The target is HspR, a heat shock protein transcriptional repressor from Campylobacter: MSQKVEYLISAVAKMFDIHPQTLRQYEKEGLVEPSRSDGKMRLYSAEDIERVREVLRLTRQMGVNLAGAKLILELQSKISYYESLLKEKPSKNALVKSAKYEIVFLDSKNKP

The starting binder is a nanobody, numbered sequentially along its chain: EVQLVESGGGLVQAGGSLRLSCVASGITISNDDLAWYRQPPGNERDWVATIDDTGPNYADSVKGRFTVSRDNAKNTLYLQMNSLEPEDTATYYCWDISHDIWGQGTLVTVSS

In silico complex, binder last:
């Protein structure tokens, strides 16, 4: 078990060269959910840092608005979850190995 | 040029009250996460209270006796301290967590 490093909002703001209020807006939109240390202050985990990084990539580099960024993050999380399930159960064929662009169902069992 | 200046400290008898002020200059603190910390003589800084957009939070040792508030028109953070006890004796610091700026501190001495 490794020691977790957590960051203050000011440290994260400096890390990405953004205003602290940008991070607060991300929280209001549900894009990042920093924890609280016994109600004292917001603490950002390594996971939170990566979410902020991805939001910045989607919004600033790709021009996605915040609503779209939230949807993309939710879909990416769902895809990652299903991919982890596939790795735990060795695939019998390519239909279980879904591509990142589509999910293919095995309907050939019902051959005419 | 950016600074926080605490005031309102002094000597008070147990059971008394004081109101501390923290005036910001060079920044606007109205949307920031703000905190009060205190450093008892010979000890490390202890958290006292935080105020942000979700409202105030307090250390257990001061709940019901201390109230944190802000006056956006005066760009000032307050700490109302009631029912003071000798263990409240400390240098009190304000902290703008969002910008990572500390005040210089104001000494509170509570005599029995």
């Amino acid at each position: 078990m490794s020691q977790k490093v957590e960051y203050l909002i000011s440290a994260v703001a400096k890390m990405f060269d953004i205003h602290p209020q940008t991070l607060r807006q991300y929280e209001k939109e549900g894009l990042v959910e920093p924890s609280r240390s016994d109600g004292k202050m917001r603490l950002y985990s390594a996971e939170d840092i990566e979410r902020v990084r991805e939001v910045l990539r989607l919004t600033r580099q790709m021009g996605v608005n915040l609503a779209g960024a939230k949807l993309i993050l939710e879909l990416q999380s769902k895809i990652s979850y299903y991919e982890s399930l596939l790795k735990e159960k060795p695939s019998k064929n390519a239909l279980v190995k879904s591509a990142k662009y589509e999910i293919v169902f095995l309907d050939s069992k019902n051959k005419p | 040029e950016v600074q926080l200046v605490e005031s309102g400290g002094g000597l008070v008898q147990a059971g008394g009250s004081l109101r501390l002020s923290c005036v910001a200059s060079g920044i606007t603190i109205s949307n920031d996460d703000l905190a009060w910390y205190r450093q008892p003589p010979g000890n490390e800084r202890d958290w006292v209270a935080t105020i942000d957009d979700t409202g105030p939070n307090y250390a257990d040792s001061v709940k019901g006796r201390f109230t944190v508030s802000r006056d956006n028109a005066k760009n000032t953070l307050y700490l109302q301290m009631n029912s003071l006890e000798p263990e409240d004796t400390a240098t009190y610091y304000c902290w703008d967590i969002s910008h990572d700026i500390w005040g210089q501190g104001t000494l509170v001495t509570v005599s029995s």

All structures and outcomes here are computed predictions, and experiments might show something different.

## Trial 1

Does changing the binder's T to A at position 50 and N to L at position 57 compromise recognition of the target?

Result: Yes, predicted recognition is compromised. In CDR2, T50 rests against target K40, while N57 has no steady partner. The variant cannot be placed reliably on the target. Alanine may be too small to keep the K40 contact, but either substitution could be responsible.

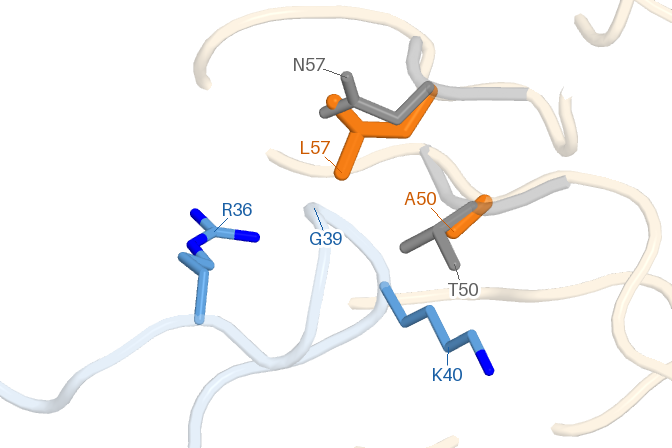
T to A at position 50 and N to L at position 57, overlaid on the earlier pose, with old side chains gray, new ones orange, and target R36, G39 and K40 blue. Only one of the repeated predictions is pictured each time, with dashes for its possible hydrogen bonds; the text counts only contacts that most of the models share.

## Trial 2

With D to N at position 52, would you expect a stronger or weaker binder?

Result: Weaker, by prediction. Binder D52, in CDR2, forms salt bridges with target R36 and R42. Asparagine keeps the shape but drops the negative charge, which probably explains why no dependable pose emerges.

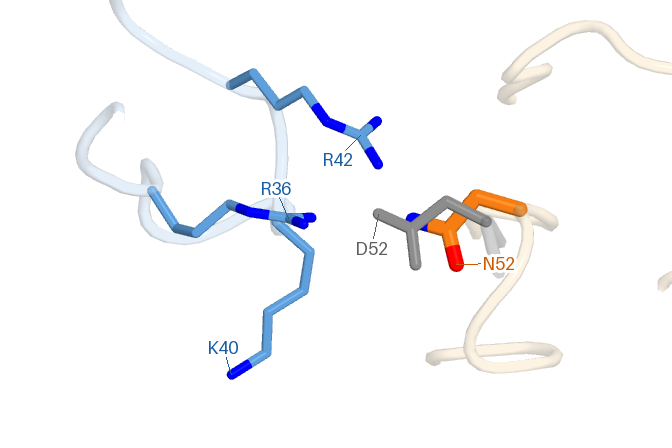
D to N at position 52, with target R36, K40 and R42.

## Trial 3

Claim: the variant with D to L at position 100 and the running best bind about equally. True or false?

Result: False; the variant is predicted to bind worse. Binder D100, in CDR3, only grazes target S10, yet with leucine the pose becomes uncertain. So slight a contact does not explain the loss.

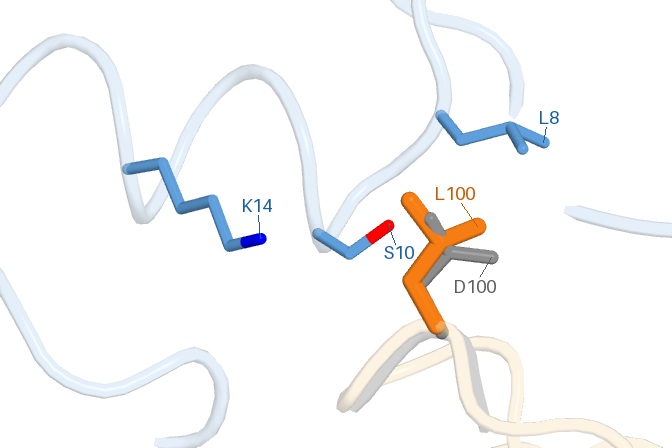
D to L at position 100, with target L8, S10 and K14.

## Trial 4

After T to Y at position 50, is this a worse binder than the running best?

Result: No, its modelled binding is about the same. Tyrosine keeps threonine's contact with target K40 and also reaches target M41. There appears to be room for a ring, but it brings no clear benefit, and the binder keeps T50.

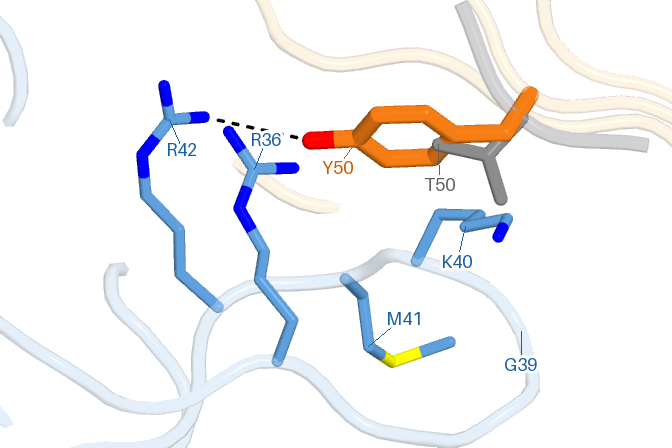
T to Y at position 50, with target R36, G39, K40, M41 and R42.

## Trial 5

Do T to S at position 50 and D to E at position 100 compromise recognition?

Result: Yes, computed recognition suffers. Serine removes a methyl group beside target K40, and glutamate lengthens the acid near target S10. Both changes are conservative, yet together they leave no trustworthy pose, and their effects cannot be separated.

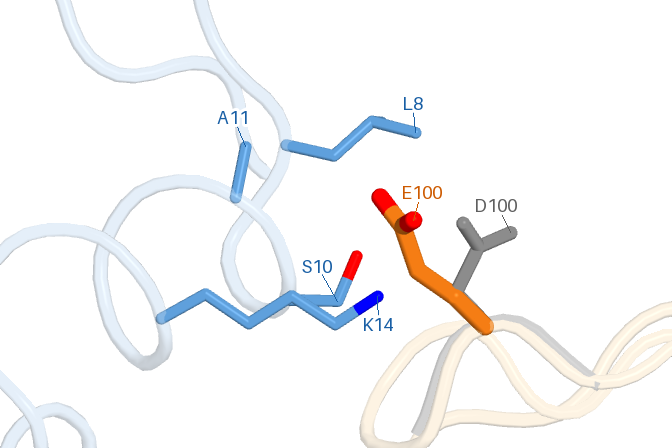
D to E at position 100, overlaid on the earlier pose, with target L8, S10, A11 and K14.

## Trial 6

Given W to F at position 95 and D to Q at position 100, would you call the binder stronger or weaker?

Result: Weaker, as modelled. Binder W95, in CDR3, lies against the hydrophobic target residues L8 and M41, while binder D100 brushes target S10. The variant's placement is unresolved. A smaller ring may cover the hydrophobic patch less well, though the lost charge could also matter.

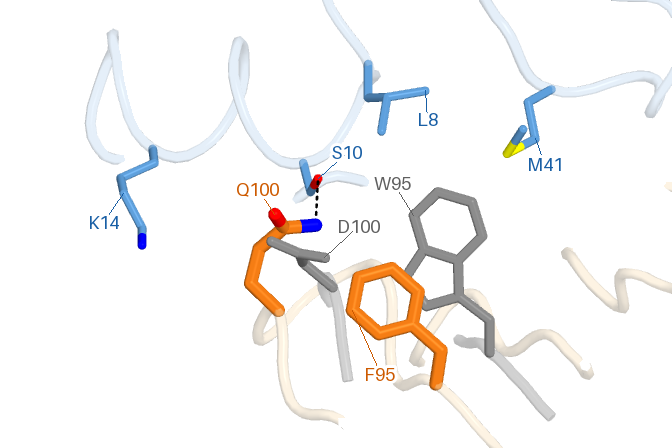
W to F at position 95 and D to Q at position 100, with target L8, S10, K14 and M41.

## Trial 7

Claim: with D to Y at position 33 and T to W at position 50, the variant binds about as well as the running best. True or false?

Result: False; predicted binding is worse. Binder D33, in CDR1, forms a salt bridge with target R42 that tyrosine cannot make, and tryptophan adds bulk beside target K40. No reliable pose results. The missing charge is a plausible cause, but tolerance of tyrosine at position 50 does not guarantee room for tryptophan.

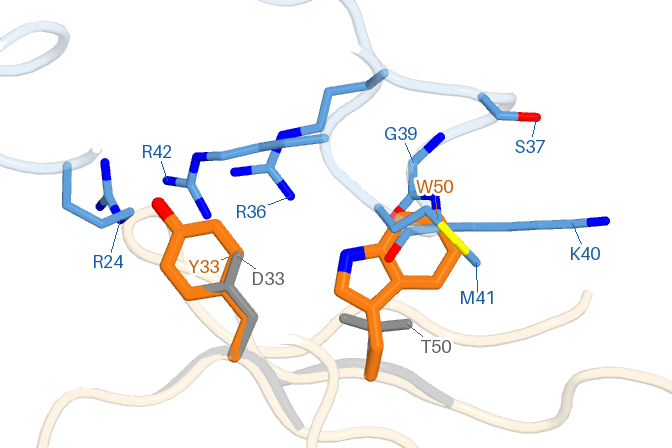
D to Y at position 33 and T to W at position 50, overlaid on the earlier pose, with target R24, R36, S37, G39, K40, M41 and R42.

## Trial 8

Is the binder worse than the running best after D to I at position 33 and N to Q at position 57?

Result: Yes, it is expected to bind worse. Isoleucine cannot pair with the charge of target R42, and glutamine lengthens a side chain that has no steady contact. The new pose is uncertain, and suspicion again falls on the lost salt bridge, without proof.

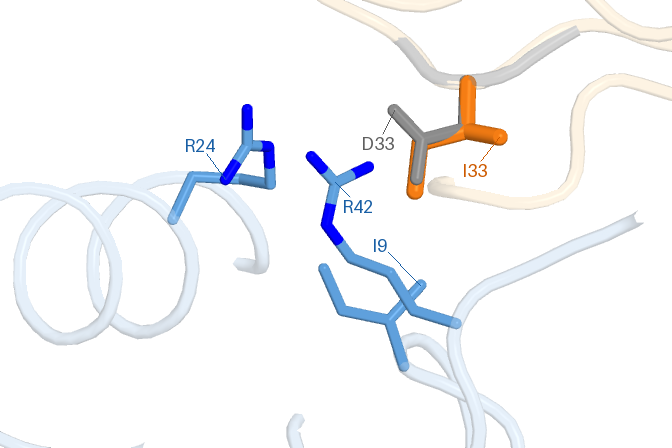
D to I at position 33, overlaid on the earlier pose, with target I9, R24 and R42.

## Trial 9

Do D to W at position 33 and W to I at position 95 compromise recognition?

Result: Yes, modelled recognition is compromised. The binder gives up both an acid paired with target R42 and the broad ring against target L8 and M41. Either loss could account for the lack of a convincing pose. The starting design remains the running best.

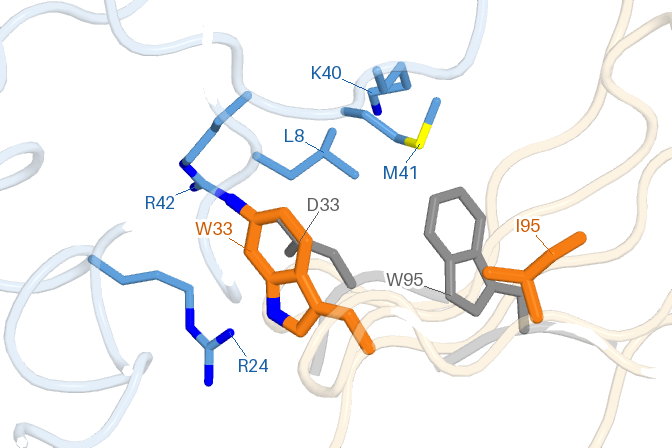
D to W at position 33 and W to I at position 95, with target L8, R24, K40, M41 and R42.

## Trial 10

Would H to F at position 99 make a stronger or weaker binder?

Result: Stronger, by prediction. Binder H99, in CDR3, only skims target S10 and H19, whereas phenylalanine settles against target H19 and P20. A nonpolar ring probably suits those histidine and proline rings better. This variant becomes the running best.

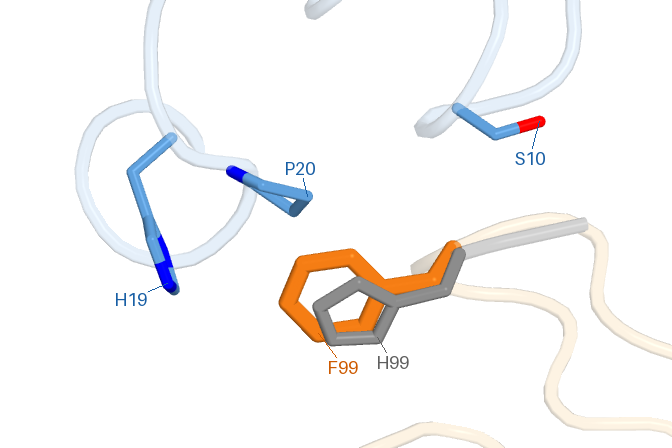
H to F at position 99, with target S10, H19 and P20.

## Trial 11

Claim: F to I at position 99 leaves binding about equal to that of the running best. True or false?

Result: False; computed binding is far worse. Isoleucine replaces the ring lying against target H19 and P20, and the binder can no longer be placed with confidence. Hydrophobicity alone seems insufficient, so phenylalanine's flat face or longer reach probably matters. The binder keeps F99.

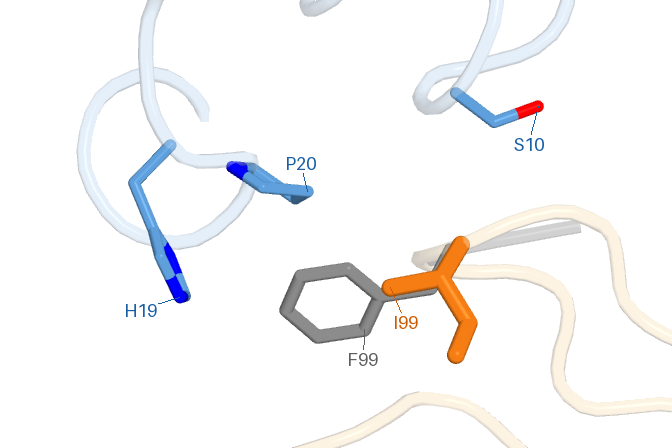
F to I at position 99, with target S10, H19 and P20.

## Trial 12

After N to D at position 31 and T to R at position 54, is the binder worse than the running best?

Result: No, it is predicted to bind better. In CDR1, D31 keeps asparagine's backbone hydrogen bond to target Q21. In CDR2, R54 lies against target R36, which threonine hardly reaches, and binder D53 gains packing against target R24. The added packing may outweigh the repulsion between R54 and target R36, or the new acid may suit this basic surface. Neither substitution is tested alone, and both are carried forward.

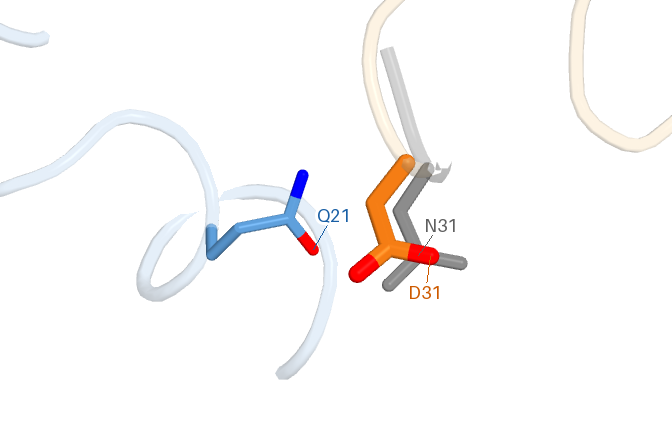
N to D at position 31, with target Q21.

## Trial 13

Does T to Q at position 50 compromise recognition?

Result: Yes, predicted recognition is severely compromised. In the running best, T50 hydrogen-bonds to the backbone of target K40, and with glutamine no reliable pose is found. The longer, flexible side chain may miss that bond. Size alone is an unlikely cause, since tyrosine is tolerated in the starting design.

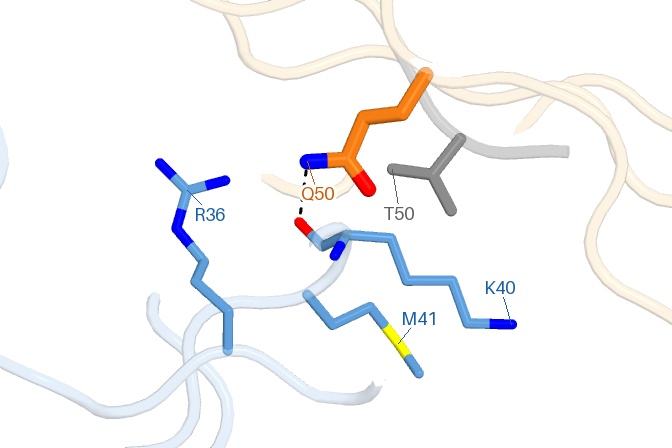
T to Q at position 50, with target R36, K40 and M41.

## Trial 14

With D to N at position 32 and G to Q at position 55, would you call the binder stronger or weaker?

Result: Stronger, as computed. Position 32, in CDR1, loses its charge and still only brushes target Q21. Position 55, in CDR2, gains a polar side chain but has no steady target contact before or after. The contacts do not explain the gain, and both substitutions join the running best.

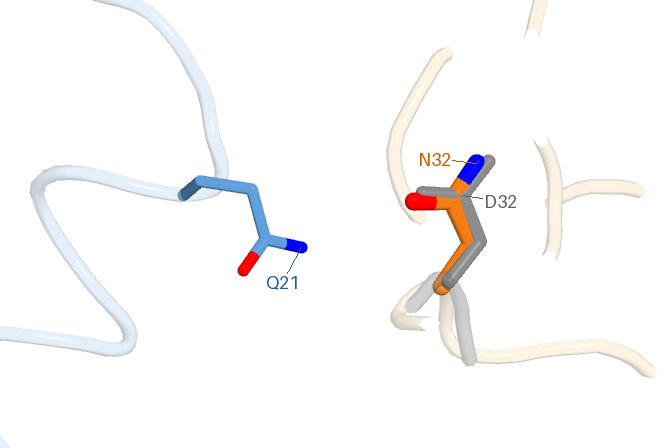
D to N at position 32, with target Q21.

## Trial 15

Claim: the variant with S to T at position 98 and the running best bind about equally. True or false?

Result: False; modelled binding is far worse. Binder S98, in CDR3, sits against target P20, whereas threonine meets target I9. Binder D31 trades its backbone hydrogen bond to target Q21 for a salt bridge with target K28. Binder D53 also loses its packing against target R24, and binder I97 its backbone hydrogen bond to target S10. One extra methyl group appears to shift much of the interface, so the binder keeps S98.

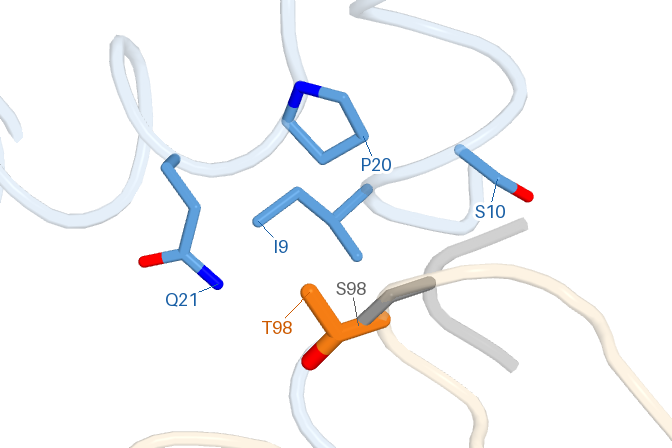
S to T at position 98, with target I9, S10, P20 and Q21.

## Trial 16

Is the binder worse than the running best after D to Q at position 100?

Result: Yes, it is predicted to bind far worse. Binder D100 makes only glancing contact with target S10, yet glutamine leaves the pose unresolved, as leucine does. The contacts offer no explanation, though aspartate's charge or an influence on CDR3 shape may matter.

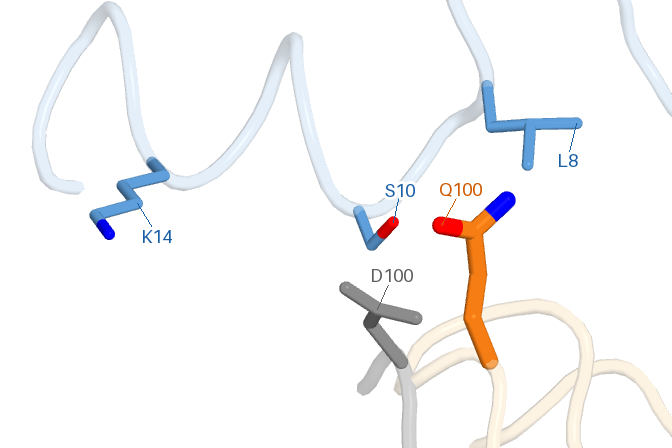
D to Q at position 100, with target L8, S10 and K14.

## What this target wants

The overall best design is: EVQLVESGGGLVQAGGSLRLSCVASGITISDNDLAWYRQPPGNERDWVATIDDRQPNYADSVKGRFTVSRDNAKNTLYLQMNSLEPEDTATYYCWDISFDIWGQGTLVTVSS

It carries N to D at position 31, D to N at position 32, T to R at position 54, G to Q at position 55 and H to F at position 99. Its predicted binding is far better than the starting design's, and its interface is modelled with confidence.

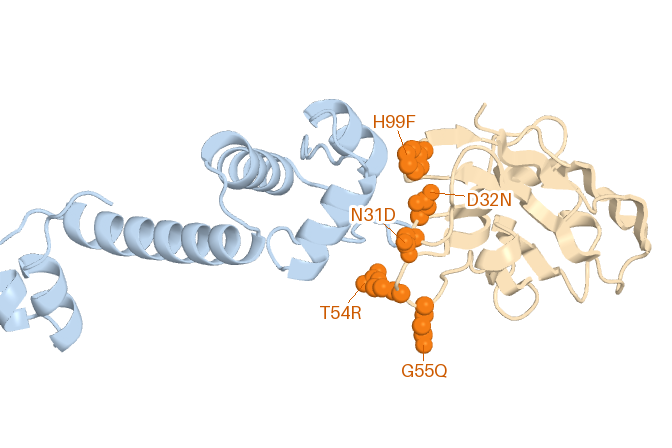
The whole final complex, with the target pale blue, the binder pale orange and the side chains that differ from the start as orange spheres.

The predictions favor acids facing the target's arginines: binder D33 pairs with target R42, binder D52 with target R36, and binder D53 with target R24, R36 and R42. Nearby, the binder's framework W47 rests against target K40, while its T50 and N57 hydrogen-bond to the target backbone at K40 and G39, respectively.

In CDR3, they favor large nonpolar side chains around a small serine. Binder W95 covers target L8 and M41, binder I97 meets target M41 and S10, and binder S98 fits against target P20. An aromatic F99 on the binder, against target H19 and P20, is the only gain traced to a single substitution. The changes at positions 31 and 54, and at 32 and 55, are supported only as pairs.

The predictions argue against neutralizing binder D52 or D100, and against glutamine at position 50, threonine at 98 or isoleucine at 99. Replacing binder D33 or W95 also looks unfavorable, although that evidence comes only from combined substitutions.